# Minibinder variants against a bacterial SDR family oxidoreductase

Target sequence: LPPEELLELPLVKDIEDSLYAYQISKRCNALRVMSEAVKWGKRGARINCISAGIIFTPLAYDELNSAERGAFYRNMLDKSPAGRGGTPDEIGALAEFLFGPNGTYITGSDLLIDGGATASYKYGELRPQ

Starting binder: SSKKYRGIMINGNDGSMFYATVDSDDENPGLSFESIIELMRNPPGVFEKAEAALDRVIEEEGEEAAKLVSPVIVNFF

Predicted starting complex, target first:
């Protein structure tokens, strides 16, 4: 392997491990939320899950500006239907809807808000080659 | 009738937890920039913290207040 590629192998693996950990955690939380919603409903309470894509936070900002990881994440955004990351305000608006009176029929749910990135991984330009 | 809904935003990636707004009249409606930062700093215990928050509301305000509680687990990419 060329020297510059040797330096990148741990970074690529690190990104892939992080994506895998995210998918596992997301699925576990979604299933746990569904089971908890049944129990919580007996007390009249609700519980839900939001699965967010890349949201422009300080943490995501650091990742997007990193020399090693930034290109990977920008490619994800470019190839998603929305073509951009989400904002904290967009996540907050969804959460507020779920908290409030208009969300009282929503419980046990996983609400995907990711600009279509997941769809692009399944059916679009982000499909594994 | 004026109801105060209670939200708890919980980082599903590492189990950390933060308080969400209870009043939609707040200038920070729902998940604010500061709330996201706080979420990333809080320790794990996602579902335990959510259940503790429900128990606290019921203890302090009675069983009818439970219908106003709606924690949200957020999986951040």
């Amino acid at each position: 392997l060329p020297p510059e590629e040797l330096l990148e192998l741990p970074l690529v693996k690190d990104i892939e491990d992080s994506l895998y950990a995210y998918q596992i955690s997301k699925r576990c939380n979604a299933l746990r939320v569904m089971s908890e919603a049944v129990k919580w409903g007996k007390r009249g309470a609700r519980i839900n899950c939001i699965s967010a894509g890349i949201i422009f936070t300080p943490l995501a900002y650091d990742e997007l500006n990193s020399a090693e990881r930034g290109a990977f994440y920008r490619n994800m955004l470019d190839k998603s239907p929305a073509g951009r990351g989400g904002t904290p305000d967009e996540i907050g608006a969804l959460a507020e809807f779920l908290f409030g009176p208009n969300g009282t029929y929503i419980t046990g749910s996983d609400l995907l808000i990711d600009g279509g990135a997941t769809a692009s991984y399944k059916y679009g330009e982000l499909r594994p080659q | 009738s004026s109801k105060k809904y209670r939200g708890i935003m919980i980082n599903g990636n590492d189990g950390s937890m933060f308080y969400a707004t209870v009043d939609s009249d707040d200038e920070n409606p729902g998940l604010s920039f500061e709330s996201i930062i706080e979420l990333m700093r809080n320790p794990p215990g996602v579902f335990e913290k959510a259940e503790a928050a429900l128990d606290r509301v019921i203890e302090e305000e009675g069983e009818e207040a439970a219908k106003l509680v709606s924690p949200v687990i957020v999986n951040f990419f």

Every structure and every effect on binding described here comes from computation, not from experiment.

## G to P at position 12, A to F at position 66

Q: How does predicted affinity change from the parent sequence, meaning the best binder so far?

A: It falls, and the variant has no reliable modelled pose. Binder G12, in a loop, had a backbone hydrogen bond to target N29, which proline's rigid ring may disrupt. Phenylalanine may also crowd target R43, G44 and A45, which the binder's helical A66 only grazed. Either swap could be responsible.

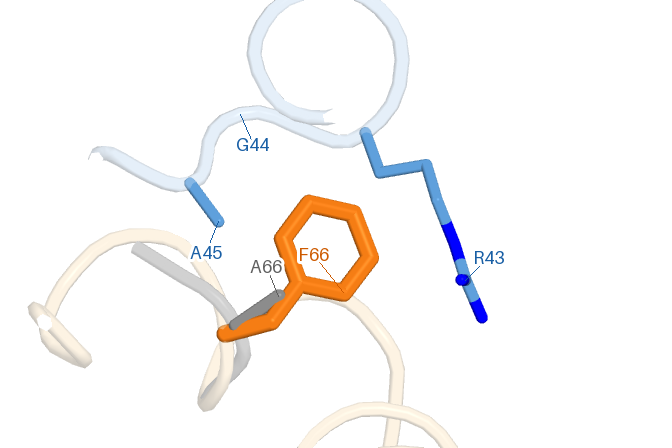
A to F at position 66 near target R43, G44 and A45, with the old side chain gray, the new orange and the target blue. The close-ups each come from a single predicted structure, whose polar contacts are dashed; only those that persist from model to model count as bonds in the text.

## F to R at position 76

Q: Is this variant predicted to bind more tightly or more loosely than the parent sequence?

A: Neither; it is about level. Binder F76, in strand 4, only skims target Y22 and A52. Arginine brings a backbone hydrogen bond with that tyrosine, perhaps offset by binder M40 and V74 losing their packing on target T57 and I50. The parent sequence stays.

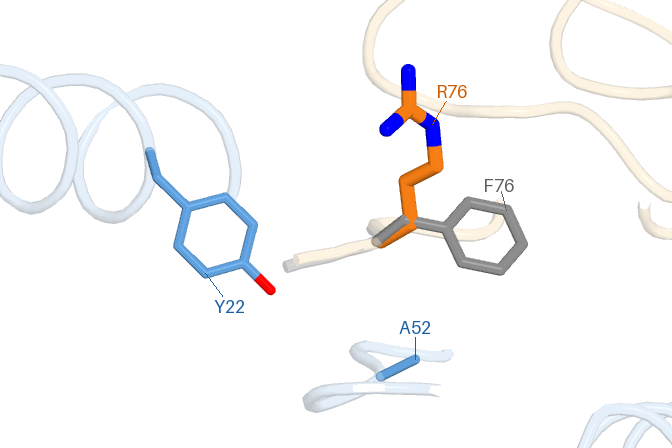
F to R at position 76, beside target Y22 and A52.

## V to Y at position 22, P to D at position 44, L to F at position 54

Q: Is this variant a predicted improvement?

A: Yes, and it becomes the parent sequence. In binder strand 2, the longer Y22 reaches target E96, where valine made no lasting contact. Binder F54, in helix 1, rests on target W40, R43 and A45 as leucine did, and loop position 44 stays clear of the target. The tyrosine's new contact is a plausible cause, though the swaps arrive together.

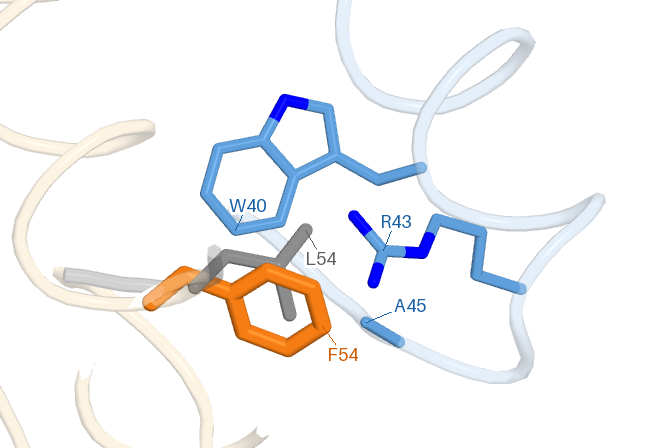
L to F at position 54, beside target W40, R43 and A45.

## F to N at position 47, V to G at position 69, I to Y at position 73

Q: Do these swaps do anything to predicted binding?

A: Yes, they weaken it greatly, leaving no trustworthy pose. Binder F47, in helix 1, lay against target N29, R32, V33, E36 and I47, a patch that small, polar asparagine would probably cover poorly. In binder strand 4, I73 touched target V33 and paired its backbone with N48 and I50, while V69 brushed A45 and R46. Bulky tyrosine and flexible glycine could each unsettle that strand, so the blame cannot be assigned.

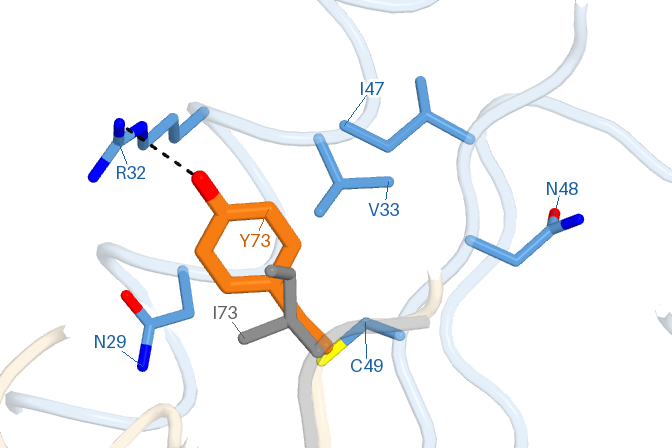
I to Y at position 73, among target N29, R32, V33, I47, N48 and C49.

## D to Y at position 55

Q: Is this variant a predicted gain, a loss or neutral?

A: Neutral. In binder helix 1, the salt bridge from D55 to target R43 gives way to a hydrogen bond from tyrosine, and binder K67 picks up target G44. A negative charge seems dispensable here, and the parent sequence is kept.

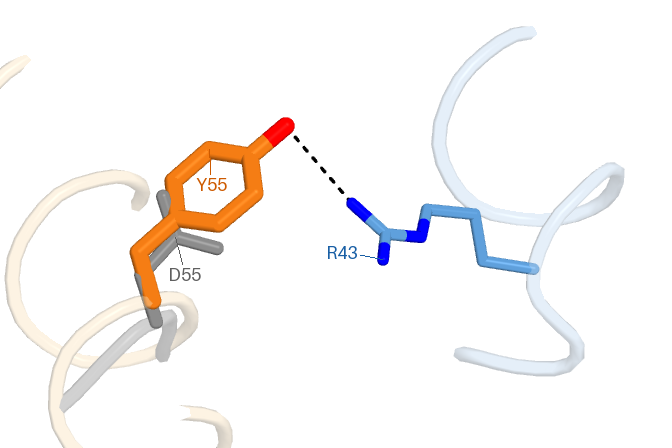
D to Y at position 55, beside target R43.

## G to D at position 7

Q: Would you expect this swap to destabilise the complex?

A: No, predicted stability stays about the same. In binder strand 1, aspartate lies against target F99, which glycine hardly reached, but binder Y5 loses its own contact with that ring. The exchange may cancel out, and the swap is not retained.

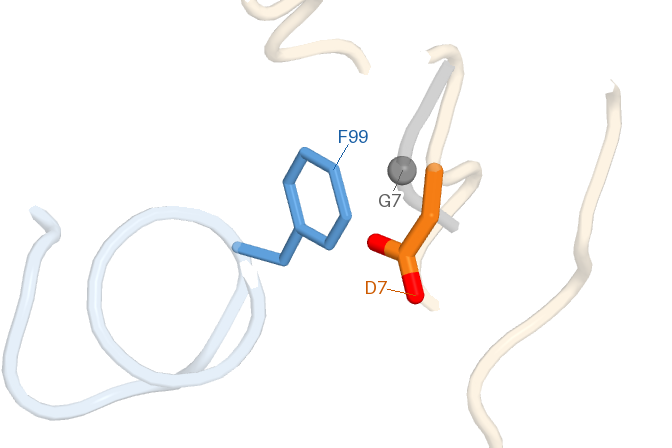
G to D at position 7, beside target F99.

## F to L at position 54

Q: What happens to predicted affinity with this reversal?

A: It holds steady. Leucine covers target W40, R43 and A45 just as phenylalanine does, so either large hydrophobic side chain appears to serve. This suggests that the earlier three-swap gain owes little to binder F54, which nevertheless stays in the parent sequence.

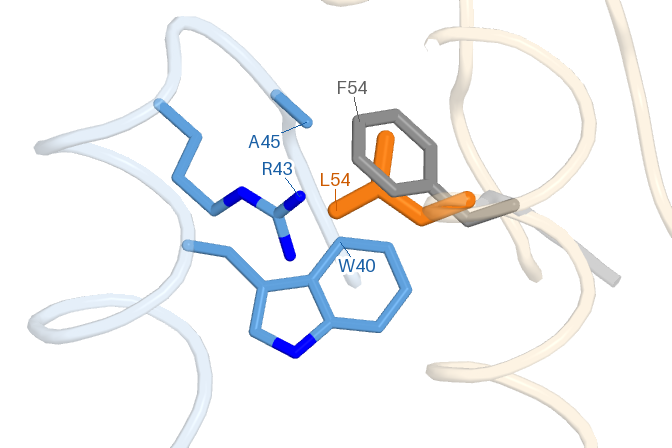
F to L at position 54, beside target W40, R43 and A45.

## V to I at position 74

Q: Does the modelled variant bind more tightly or more loosely than the parent sequence?

A: More tightly, and it takes over as the parent sequence. In binder strand 4, valine touched target I50; isoleucine keeps that contact and extends to I91. Its extra carbon probably fills hydrophobic space while preserving the branched shape that strands favor. Binder Y22 and I73 also gain packing on target F99 and C49, respectively.

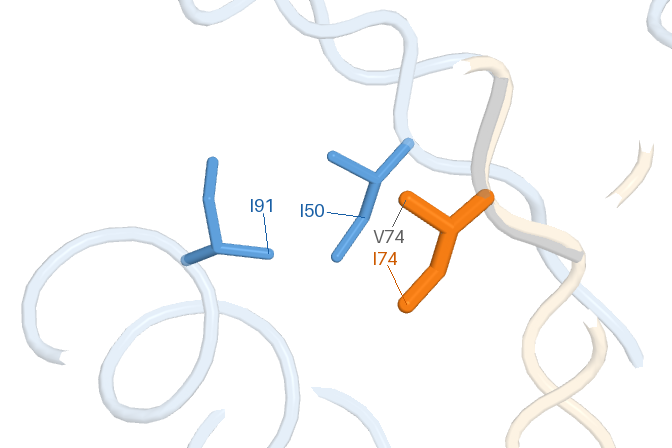
V to I at position 74, beside target I50 and I91.

## L to Y at position 31, P to A at position 71

Q: Does this variant improve on the parent sequence in the predictions?

A: Yes, and both swaps are carried forward. In binder strand 3, L31 sat on target G92. Tyrosine instead lies against E96 and F99 and hydrogen-bonds to the backbone of E96 and G100.

In binder strand 4, A71 keeps proline's packing on target W40 and I47 and its backbone bond to N48. It adds a backbone bond to R46, plausibly because alanine has the amide hydrogen that proline lacks. Nearby, binder V69 also pairs with target R46, and binder E63 forms a salt bridge with target R43. Either swap, or both, may drive the gain.

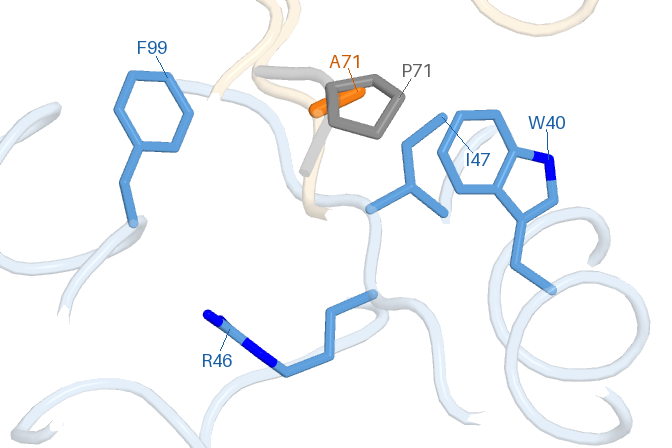
P to A at position 71, among target W40, R46, I47 and F99.

## N to E at position 28, R to K at position 41

Q: Is there any effect on predicted binding?

A: Not really. Both positions lie in binder loops and make no persistent target contact before or after, which probably explains the tolerance. Neither swap is kept.

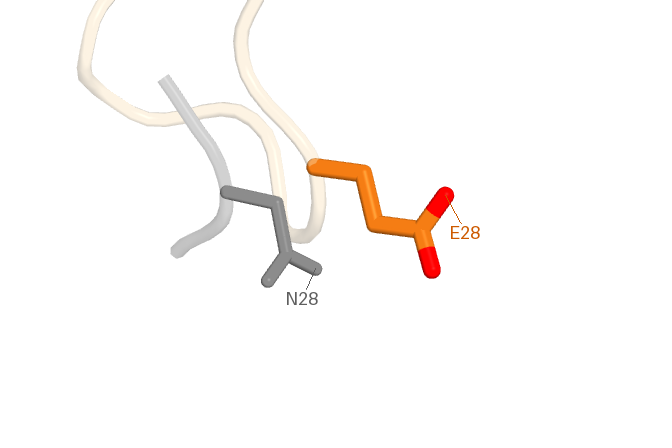
N to E at position 28, with no target residue close enough to draw.

## P to S at position 43, I to V at position 58

Q: Which label fits the predicted binding: gain, loss or neutral?

A: Neutral. Binder loop position 43 stays off the target, and position 58 in helix 1 only grazes target R43 with either side chain. Little appears to be at stake, and the parent sequence stands.

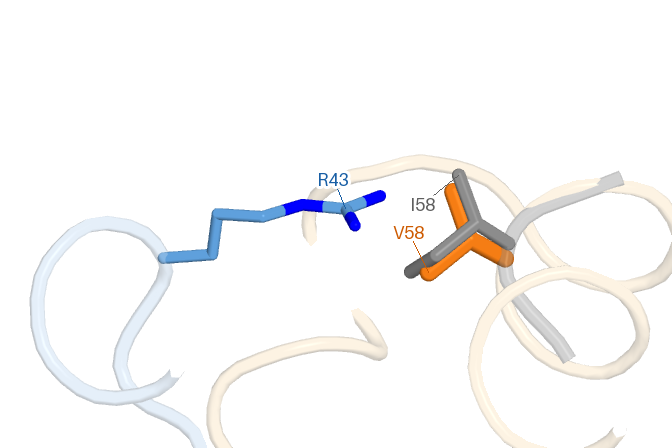
I to V at position 58, near target R43.

## A to K at position 20, I to R at position 74

Q: Are these swaps expected to destabilise the complex?

A: Yes, the modelled complex is less stable. Binder R74 still reaches target I91 but loses I50, and its neighbors S70 and V72 lose a hydrogen bond to target R46 and packing on C49, respectively. In binder strand 2, K20 gives up alanine's faint contact with target F99. A charge in the hydrophobic site at position 74 is the likelier cause, although it is not tested alone.

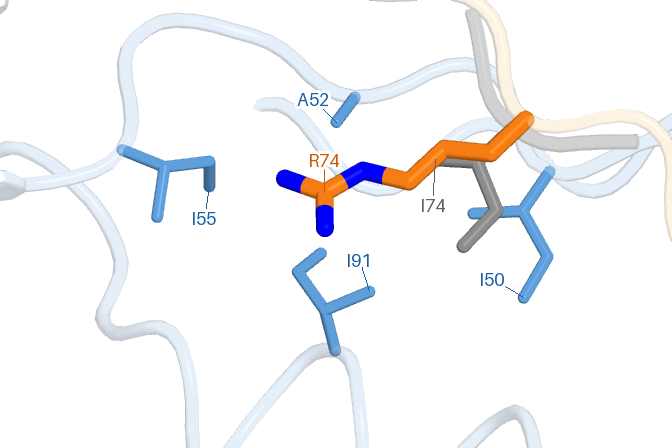
I to R at position 74, among target I50, A52, I55 and I91.

## A to L at position 20, R to E at position 56

Q: How does predicted affinity respond?

A: It barely moves. Binder L20 settles against target F99, which alanine only skimmed, while position 56 in helix 1 remains out of contact. The added hydrophobic contact brings no evident benefit, and the parent sequence is unchanged.

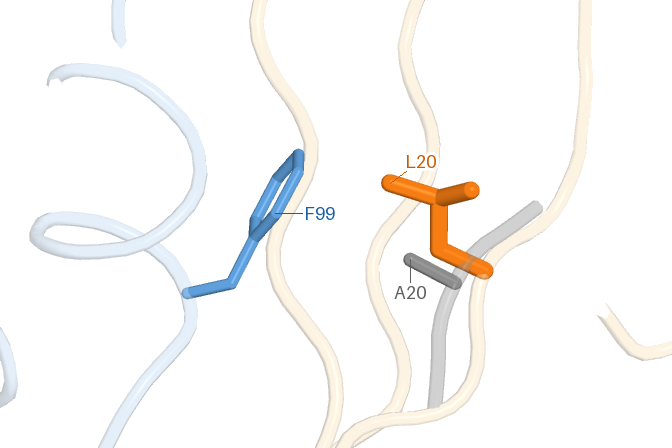
A to L at position 20, beside target F99.

## F to L at position 54, I to V at position 74

Q: Is predicted binding tighter or looser after these reversals?

A: Neither; it is about the same. Binder L54 keeps target W40, R43 and A45, while V74 holds target I50 but loses I91. The salt bridge from binder E63 also disappears. The contacts do not explain the level result, but isoleucine's earlier advantage may depend on the surrounding sequence. The parent sequence keeps F54 and I74.

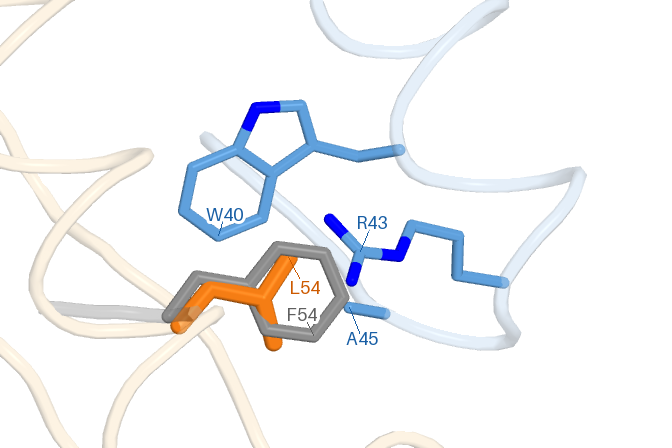
F to L at position 54, against target W40, R43 and A45.

## M to L at position 9, Y to E at position 19, V to A at position 46

Q: Is this variant predicted to outperform the parent sequence?

A: No, it is a step backward. In binder strand 1, L9 touches target F99 as methionine did, and positions 19 and 46 have no stable target contact either way. The swapped residues' contacts therefore offer no explanation. The effect may be indirect, since binder S70, V72 and F77 lose interactions with target R46, C49 and A52, respectively.

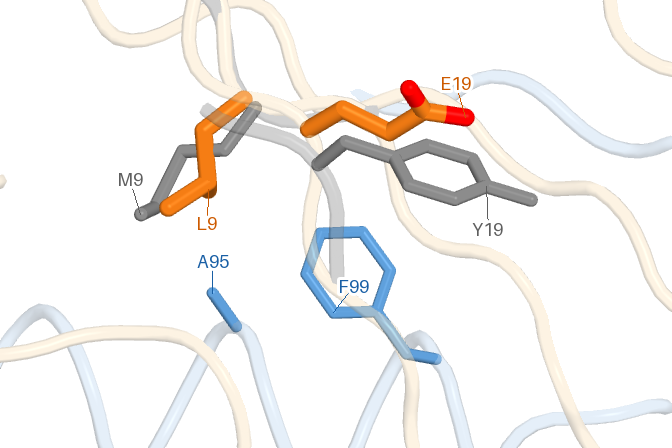
M to L at position 9 and Y to E at position 19, with target A95 and F99.

## F to L at position 47, F to E at position 54, F to M at position 77

Q: Do these swaps alter predicted binding at all?

A: Yes, they weaken it sharply. Binder L47 keeps target R32 and E36 but loses N29, V33 and I47. Charged E54 hardly meets the W40, R43 and A45 patch. At the binder's C terminus, M77 retains target L19, Y22, G53 and M76 but lets go of I54 and Y73. Packing thins at every swapped site, so the loss may be shared.

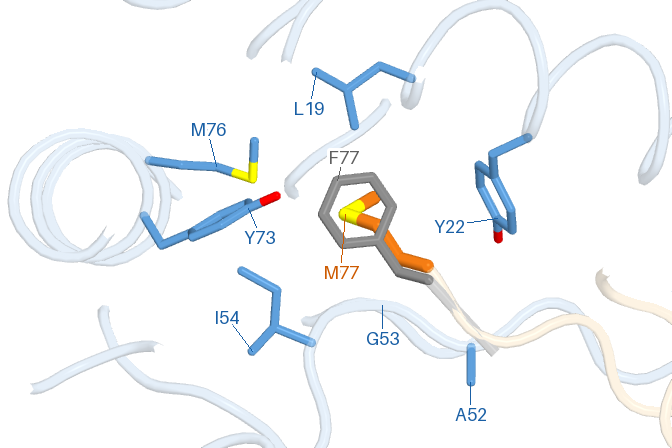
F to M at position 77, among target L19, Y22, A52, G53, I54, Y73 and M76.

## M to Y at position 9, F to M at position 47

Q: Gain, loss or neutral for predicted binding?

A: A large loss. Binder Y9 adds target A95 to its contact with F99. Binder M47 holds target R32, E36 and I47 but misses N29 and V33, and the salt bridge from binder E48 to target R32 disappears. Every variant lacking F47 fares far worse in the predictions, which suggests its broad ring matters, though it is never swapped alone.

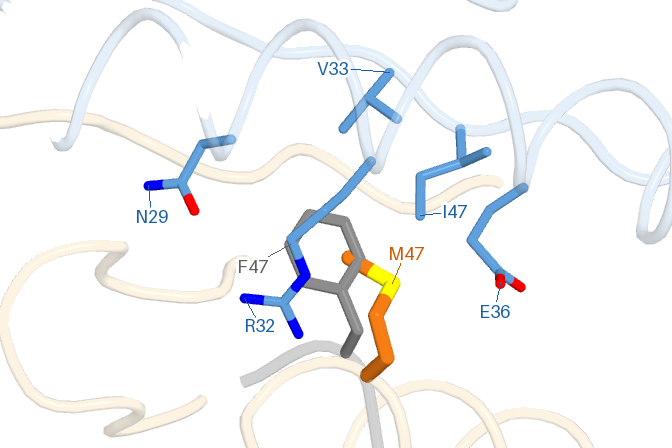
F to M at position 47, among target N29, R32, V33, E36 and I47.

## N to E at position 28, S to T at position 32

Q: Would you expect a less stable complex?

A: No, predicted stability is much the same. Neither binder position, in a loop and strand 3 respectively, engages the target before or after. Binder Y31 loses its hydrogen bond to the target E96 backbone at no apparent cost. The parent sequence stays.

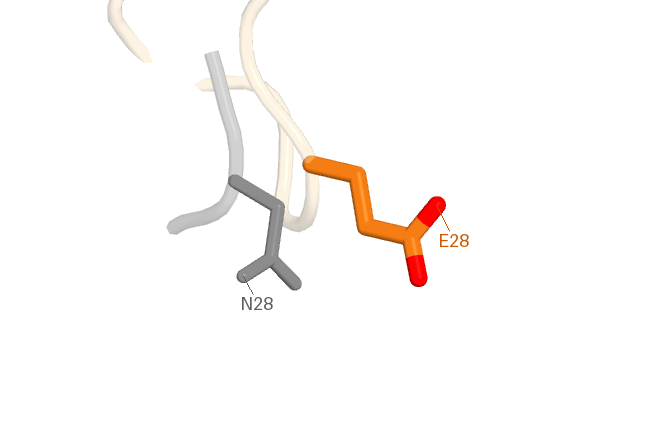
N to E at position 28, with the old binder laid onto the new pose and no target residue close enough to draw.

## The final design

The best design overall: SSKKYRGIMINGNDGSMFYATYDSDDENPGYSFESIIELMRNPDGVFEKAEAAFDRVIEEEGEEAAKLVSAVIINFF

It carries Y22, Y31, D44, F54, A71 and I74. Its predicted binding is far better than that of the starting binder, and its interface is modelled with confidence.

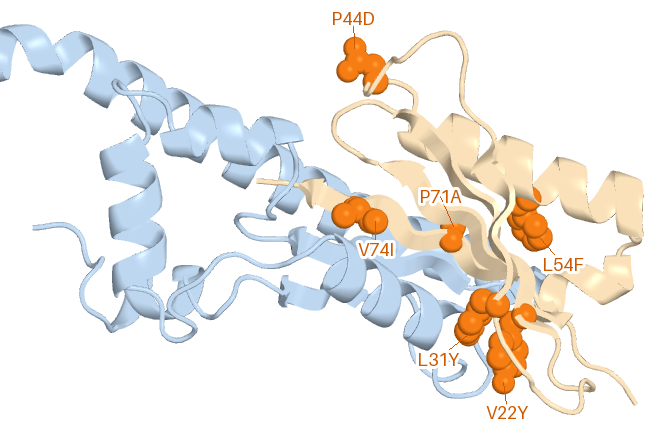
The final complex, with the target pale blue, the binder pale orange and side chains that differ from the start as orange spheres.

## What this target wants from a binder

The predictions favor a binder strand, positions 69 to 75, whose backbone pairs with the target from R46 to A52. Alanine at position 71 allows fuller pairing than proline, and position 74 suits isoleucine or valine against target I50.

Around that strand, they favor phenylalanine at binder position 47 over target N29, R32 and V33, phenylalanine or leucine at 54 against target W40, and phenylalanine at 77 near target I54 and Y73. Tyrosines at binder positions 22 and 31 reach the target surface from E96 to P101, though each is introduced alongside other swaps.

The changes to avoid, all inferred from combined swaps, are replacing binder F47, placing charge at positions 54 or 74, and pairing P12 with F66. Swaps at binder loop positions 28, 41 and 43 leave predicted binding about level.